Student: The target is an HTH merR-type domain-containing protein from Desulfobacterales, possibly just one domain of it. Its largely helical site mixes greasy side chains with charged and polar ones. How can a nanobody cover the former without stranding the latter?

The target sequence is: MNIQDYSIGDTAKFSGASMKQIRNWEAKGYIPTADRVVSGDRSYRRFNLKQLELITSIKNLLDEGYTLPAAAEKAASEMR

The starting nanobody is: QVQLVESGGGVVQPGRSLRLSCAASGSNYVLLSEGWYRQAPGKQRELVASIDYFGRSTNYADSVKGRFTISRDNSKNTMYLQMNSLKPEDTAVYYCYARVLRRGRGALASSVDYWGQGTQVTVSS

Computed backbone of the complex, before any changes:
């Protein structure tokens, strides 16, 4: 019953993508803009399970030789 | 496929301890989190304790805080629930669960939840 949010560090570890890749994909619009949560004096990205699945799928497709635009499009369309 | 096998349940007197184990087997998945639920007769299944794969984030039901401790041995791919100071209200079937991320169709990833068959814990004098 718990909806689990993941930090960018945990998202990277589970997906195999680097944090730099995840930030880049967000900036380029290949993944949705992550929610931000304020804790103390810092703001942190939070990713839900669906975003983790998407990011992991993109990474898997890149590892199979897809270009990033193709991987992002394929992962997004097939995960609906 | 992932299989979860519980052990360690039994009948004990109030105030005693039990240690439940949940061994996970299978391949081609990334474990995201796991935990223990319990279901007493006539009640809904409730979360007892959960832990992430790295052991950094634990969560406990209020009714068990201070008495139960969840832990994980990654080398044995086994999760434990140490249950101290047991009370009759802890009587239930205890289920382990795991949430995993696994490769689905094509290269796509999806999350899947797995449940064990349950182990009975009975606390009575």
């Amino acid at each position: 019953m718990n909806i689990q949010d993941y930090s960018i560090g945990d998202t990277a570890k589970f997906s195999g993508a680097s944090m730099k890749q995840i930030r880049n994909w967000e900036a380029k619009g290949y993944i949705p803009t992550a929610d931000r949560v304020v804790s103390g004096d810092r703001s942190y990205r939070r990713f839900n399970l669906k975003q983790l699945e998407l990011i992991t799928s993109i990474k898997n497709l890149l590892d199979e030789g897809y270009t990033l635009p193709a991987a992002a499009e394929k992962a997004a369309s097939e995960m609906r | 496929q992932v299989q979860l096998v519980e052990s360690g349940g039994g009948v004990v007197q109030p105030g005693r301890s039990l240690r439940l184990s949940c061994a996970a087997s299978g391949s081609n998945y990334v474990l995201l989190s796991e935990g223990w639920y319990r279901q007493a007769p006539g009640k809904q299944r409730e979360l007892v304790a959960s832990i992430d794969y790295f052991g950094r984030s634990t969560n406990y039901a209020d009714s068990v805080k201070g008495r139960f401790t969840i832990s994980r041995d990654n080398s044995k791919n086994t999760m434990y629930l140490q249950m101290n100071s047991l009370k009759p209200e802890d009587t239930a079937v205890y289920y382990c669960y795991a949430r995993v991320l696994r490769r689905g169709r094509g290269a796509l990833a999806s999350s899947v939840d797995y449940w064990g068959q349950g182990t009975q814990v009975t606390v009575s004098s």

Tutor: Each step tests substitutions in the binder against the baseline, the best design so far. Numbering runs sequentially along each chain, with no antibody scheme. Every structure and effect here is predicted, and none is measured.

Student: Binder Arg56 forms a salt bridge with target Asp10, and binder Ser110 grazes target Glu53. After R56T+S110G, how well does it bind?

Tutor: Probably far less well, with no reliable bound structure. Threonine cannot form the bridge and glycine may loosen CDR3, but their effects cannot be separated.

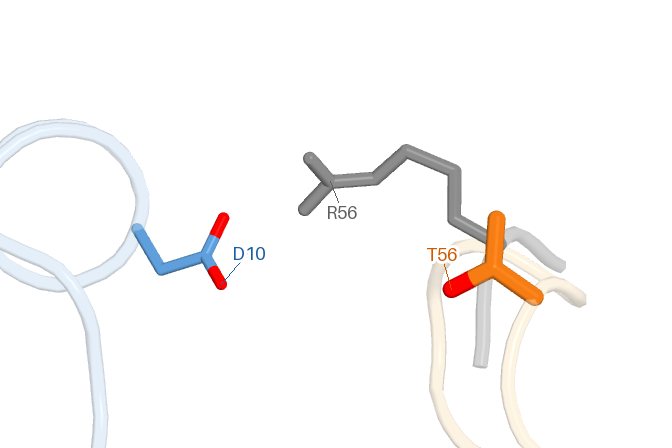
R56T beside target Asp10, with the old side chain gray, the new one orange and target residues blue. The close-ups each come from a single predicted structure, whose polar contacts are dashed; the discussion ignores those that don't recur across predictions.

Student: Binder Leu32 rests on target Phe14 and Leu52, Ser33 brushes target Gln4, and Leu101 lies against target Leu52, Glu53 and Thr56. Does binding survive L32F+S33T+L101T intact?

Tutor: No, it is predicted to weaken sharply, and the pose becomes uncertain. Phenylalanine may crowd the hydrophobic patch while threonine underfills it.

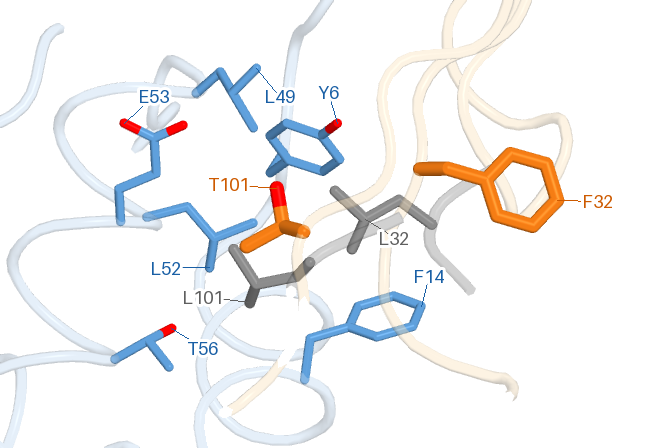
L32F and L101T near target Phe14, Leu52, Glu53 and Thr56.

Student: L101Q+S111G changes that leucine again, along with binder Ser111, which touches target Leu49 and hydrogen-bonds to target Glu53. Which direction does affinity move?

Tutor: Steeply downward in the prediction, with no dependable pose. A polar amide may suit the greasy patch poorly, and glycine has no side chain to offer.

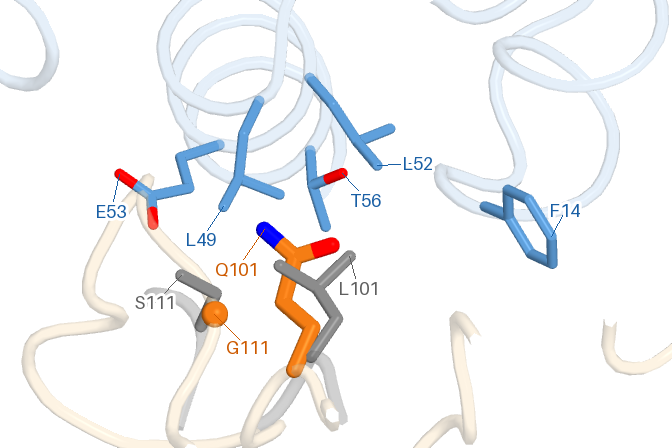
L101Q and S111G, laid onto the baseline pose, near target Leu49, Leu52 and Glu53.

Student: Suppose R56L+L101P replaced the salt-bridging arginine and the same leucine. Would the binder be poorer?

Tutor: Yes, much poorer by prediction, and its placement is unclear. Besides the lost charge, proline might distort CDR3.

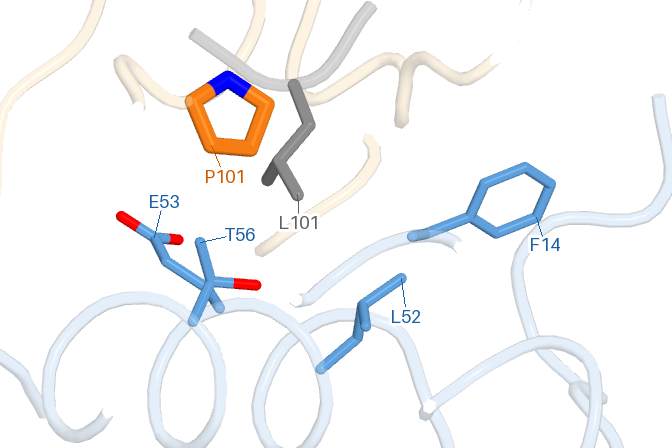
L101P near target Phe14, Leu52, Glu53 and Thr56.

Student: S33W+R56L+L101I alters those two positions and the serine bordering target Gln4. How well does that bind?

Tutor: Probably less well, again without a trustworthy pose. Tryptophan's bulk, the missing bridge or isoleucine's shape could each contribute.

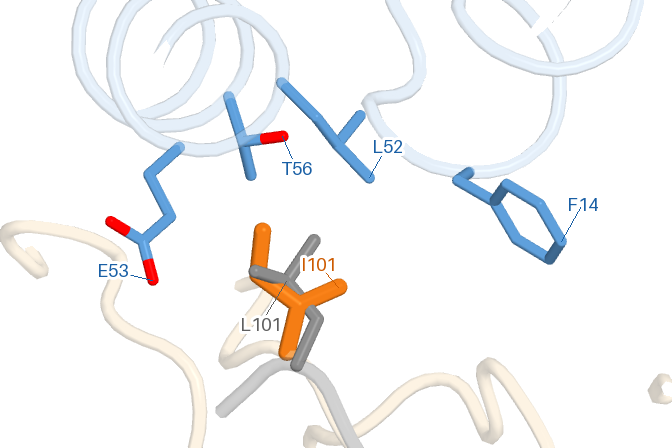
L101I beside target Phe14, Leu52, Glu53 and Thr56.

Student: Binder Tyr53 just reaches target Phe14, and Leu101 sits alongside target Leu52. Does binding survive Y53D+L101I?

Tutor: No, it is expected to weaken greatly, with no settled pose. Aspartate may be unwelcome near target Asp10, and isoleucine branches closer to the backbone than leucine. Neither is tested alone.

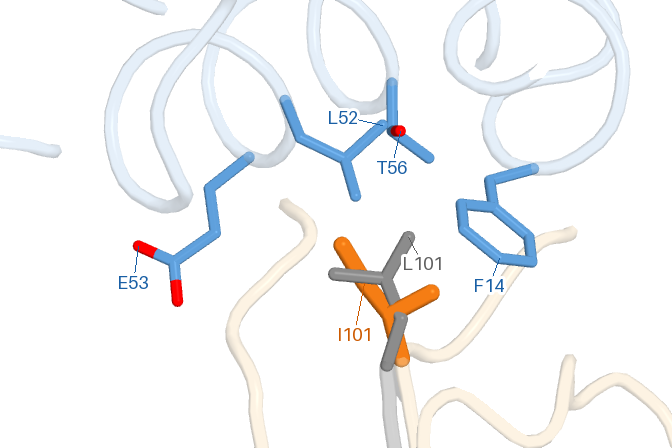
L101I among target Phe14, Leu52, Glu53 and Thr56.

Student: Binder Gly106, in CDR3, has no consistent target contact. Which way does affinity move with G106S?

Tutor: Upward, as predicted, so this becomes the baseline. Ser106 brushes target Leu61 and Lys74, and binder Tyr53 now rests on target Phe14. Such light contacts explain little, though serine may steady the loop.

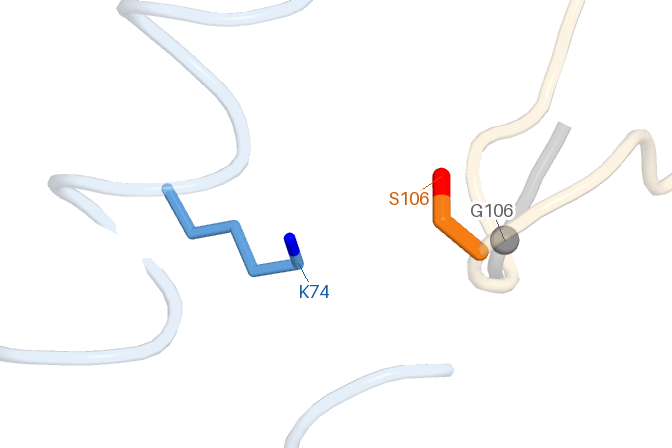
G106S near target Lys74.

Student: Binder Leu108 lies against target Ala75 and Glu78. Would L108P make a poorer binder?

Tutor: Yes, a far poorer one in the model, with no reliable pose. Proline shortens the side chain's reach and constrains the backbone, which plausibly disturbs the neighboring binder residues that hydrogen-bond to the target.

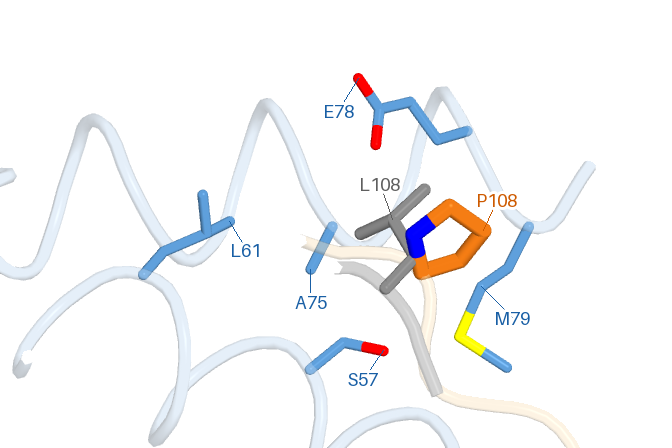
L108P near target Leu61, Ala75, Glu78 and Met79.

Student: Binder Ala107 touches target Asn60 and bonds to it through the backbone, while binder Asp113 has no lasting contact. After A107L+D113L, how well does it bind?

Tutor: Probably about as well, so the baseline stands. Leu107 keeps the hydrogen bond and reaches target Leu61 and Glu64, but binder Arg103 stops leaning on target Asn60. Leu113 remains unengaged. Gains and losses may cancel.

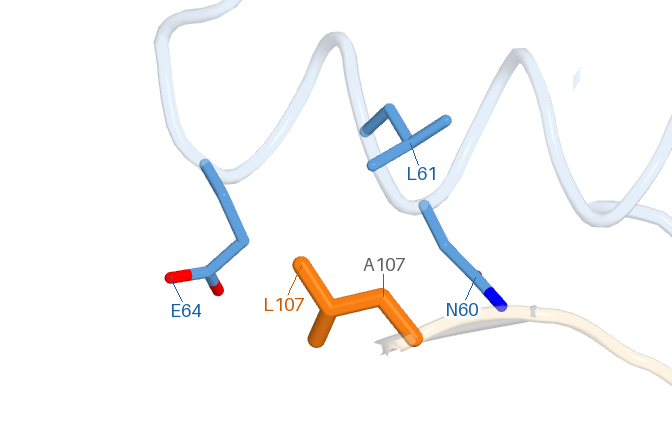
A107L near target Asn60, Leu61 and Glu64.

Student: Binder Ala109 sits on target Thr56, with a backbone hydrogen bond to target Ser57. Does binding survive A107H+A109Y+S111Y, which also changes the partners of target Asn60 and Glu53?

Tutor: No, predicted binding falls steeply and the pose is unresolved. This stretch runs close to the target helix, so three rings probably cannot all fit.

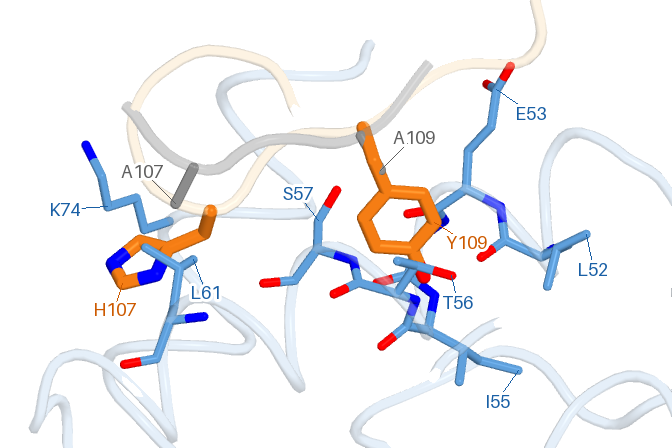
A107H and A109Y, laid onto the baseline pose, near target Glu53, Thr56, Ser57 and Leu61.

Student: Binder Ser33 now has no steady contact, and Leu108 still meets target Ala75 and Glu78. Where does S33F+L108P send affinity?

Tutor: Far downward, by prediction, without a credible pose. The proline does that alone, so we learn little about phenylalanine.

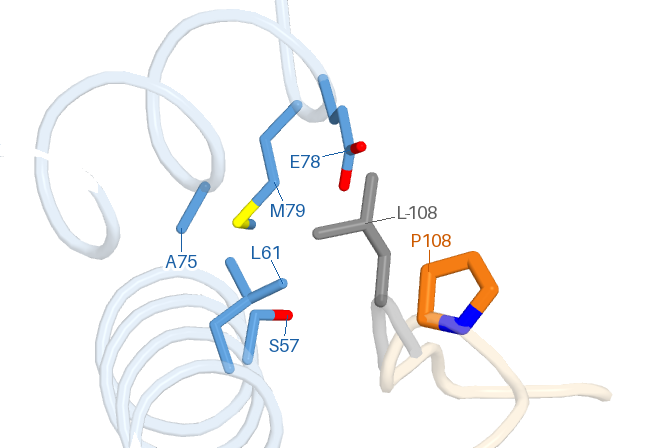
L108P beside target Leu61, Ala75, Glu78 and Met79.

Student: Binder Tyr97, at the base of CDR3, makes no regular target contact. Would Y97P leave a poorer binder?

Tutor: Yes, a much poorer one is predicted, with no clear placement. Contacts do not explain it, but proline may disrupt the strand supporting the loop.

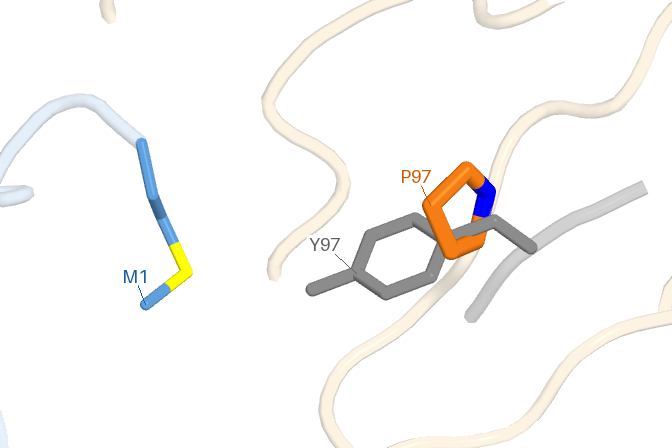
Y97P near target Met1.

Student: Binder Phe54 leans on target Lys13. Binder Arg103 touches target Asn60 and pairs with Glu64, and Ala109 meets target Thr56 and Ser57. After F54N+R103G+A109K, how well does it bind?

Tutor: Probably far less well, and no pose is dependable. Losing the ring, losing the salt bridge and crowding the helix with lysine are all possible causes.

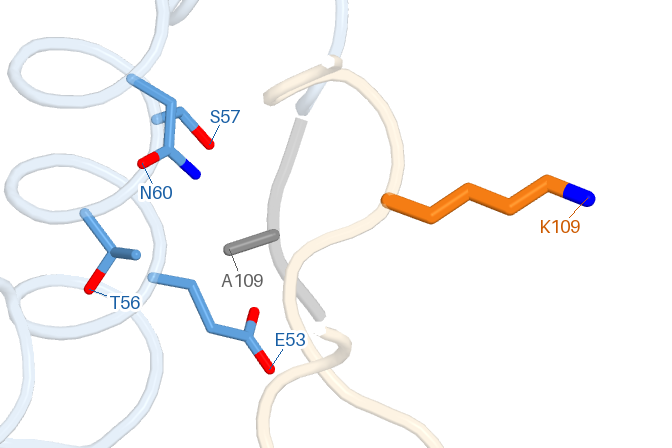
A109K near target Glu53, Thr56, Ser57 and Asn60.

Student: In this baseline, binder Tyr53 hydrogen-bonds to target Asp10 and touches both it and Phe14. Binder Leu108 contacts target Ala75 and Glu78. Does binding survive Y53G+L108I?

Tutor: Yes, and it is predicted to improve, giving a new baseline. Gly53 has no steady contact, but Ile108 adds target Met79 to leucine's partners, and binder Ser106 gains a hydrogen bond to target Glu78. A closer fit on that helix may be responsible, though neither substitution is isolated.

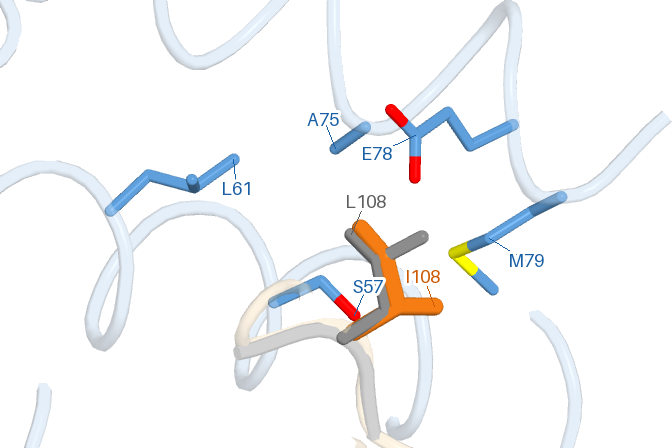
L108I near target Ala75, Glu78 and Met79.

Student: S106G+I108L restores the original residues at those two contacts with target Glu78 and Met79. Which direction does affinity move?

Tutor: Downward in the prediction, so the baseline stays. Gly106 only skims target Lys74, and Leu108 keeps Ala75 and Glu78 but loses Met79. Since binder Gly53 remains, this supports the value of the serine and isoleucine together.

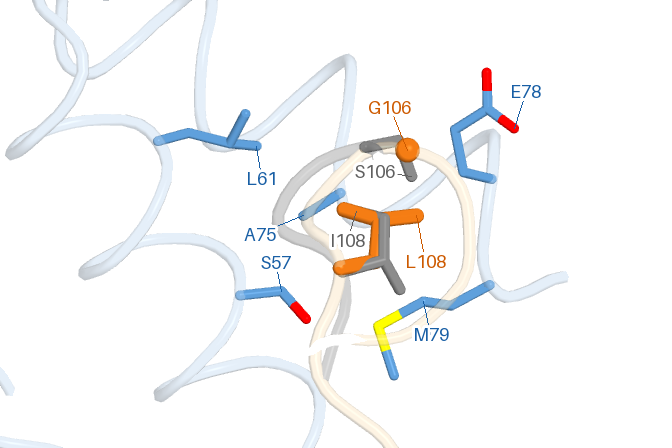
I108L and S106G near target Ala75, Glu78 and Met79.

Student: Suppose R56H replaced the binder arginine paired with target Asp10. Would binding be poorer?

Tutor: No, it is expected to be about as good, and the baseline keeps arginine. His56 loses the bridge and merely grazes target Lys13. The bridge seems dispensable here, perhaps because it is exposed to water, so I would not blame the earlier losses on it alone.

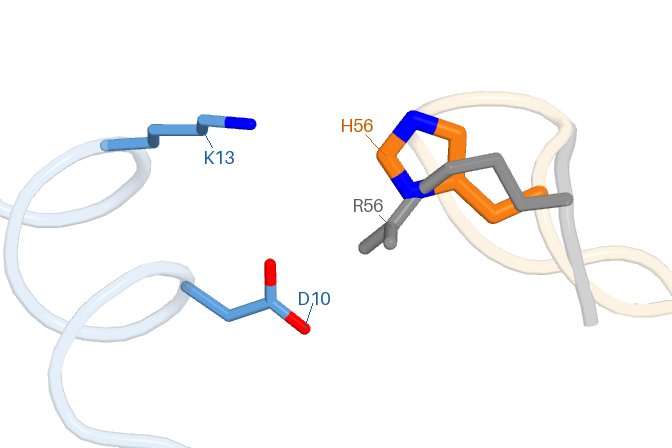
R56H near target Asp10 and Lys13.

Student: Binder Ser50 lacks a steady contact, and Ser106 hydrogen-bonds to target Glu78. After S50I+S106V, how well does it bind?

Tutor: Probably about as well, so neither is kept. Val106 gives up the bond and brushes target Leu61 and Lys74, while binder Ile50 and Tyr97 now touch target Asn2. Either the bond matters little or the new contacts compensate.

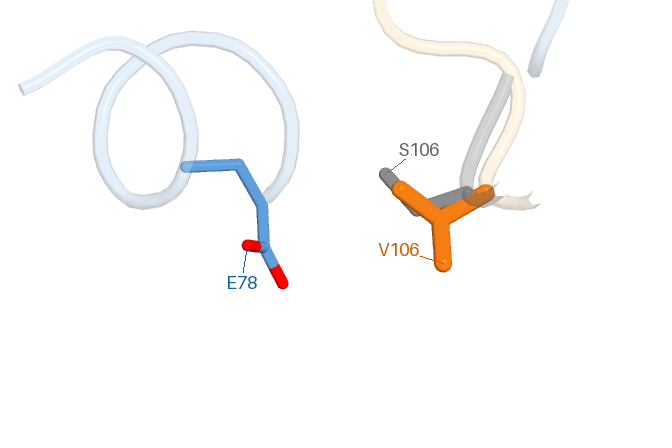
S106V near target Glu78.

Student: Binder Ser33 has no stable partner, Asn59 grazes target Met1, and Ser111 touches target Leu49 while bonding to Glu53 through side chain and backbone. Does binding survive S33D+N59L+S111V?

Tutor: Yes, and predicted binding improves greatly, so all three enter the baseline. Asp33 lightly touches target Met1, Ile3 and Tyr6, and Leu59 settles against Met1. Val111 lies on target Leu49 and Glu53, keeping the backbone bond. Binder Arg99 leaves target Leu49 to hydrogen-bond with Tyr6 and the Ile3 backbone, and binder Leu101 gains target Phe14. Better hydrophobic coverage and a firmer hold on the N-terminus may explain the gain, but no substitution can claim it alone.

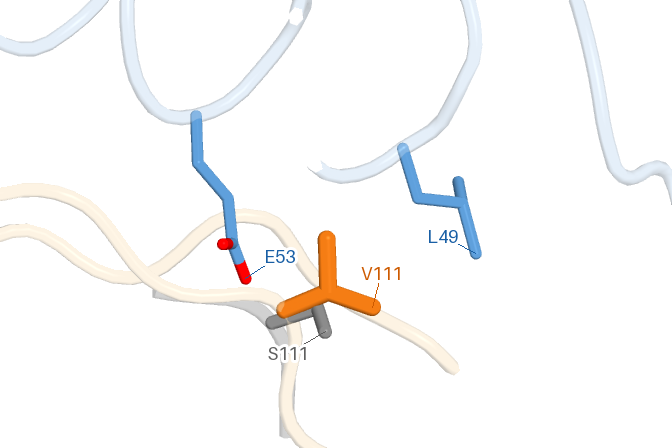
S111V near target Leu49 and Glu53.

Student: Which design is best overall?

Tutor: That one, carrying S33D+Y53G+N59L+G106S+L108I+S111V. It is predicted to bind far better than the start, with a confidently modelled interface.

Its sequence is: QVQLVESGGGVVQPGRSLRLSCAASGSNYVLLDEGWYRQAPGKQRELVASIDGFGRSTLYADSVKGRFTISRDNSKNTMYLQMNSLKPEDTAVYYCYARVLRRGRSAIASVVDYWGQGTQVTVSS

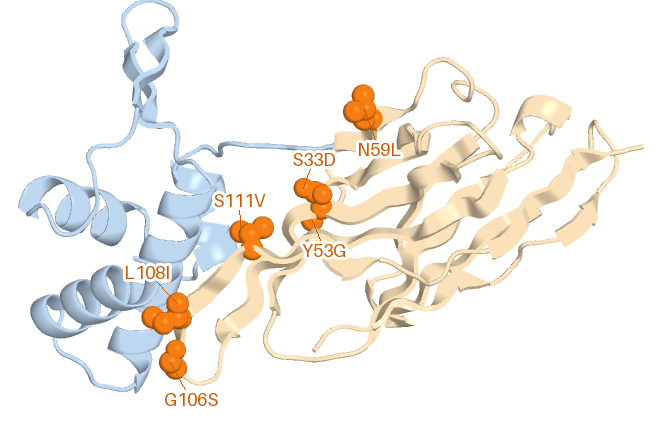
The final complex, with the target pale blue, the binder pale orange and side chains that differ from the start as orange spheres.

Student: So what does this target want from a binder?

Tutor: The predictions favor hydrophobic coverage of target Phe14 and Leu52, supplied by binder Val30, Leu32, Phe54 and Leu101. Every replacement of Leu101 fares worse, though always alongside other substitutions.

They also favor CDR3 lying close against the helices, with backbone hydrogen bonds from binder positions 107, 109 and 111 to target Asn60, Ser57 and Glu53. Position 107 tolerates leucine, while the best design has alanine at 109, valine at 111 and isoleucine at 108 reaching target Met79. Serine is preferred to glycine at 106.

At the edges, binder Arg103 pairs with target Glu64, Arg99 bonds to target Asn2, Ile3 and Tyr6, and Leu59 covers target Met1. Binder Arg56 and Tyr53 appear replaceable. The predictions argue against proline at binder positions 97 and 108, and against loading 107, 109 and 111 with bulky rings together.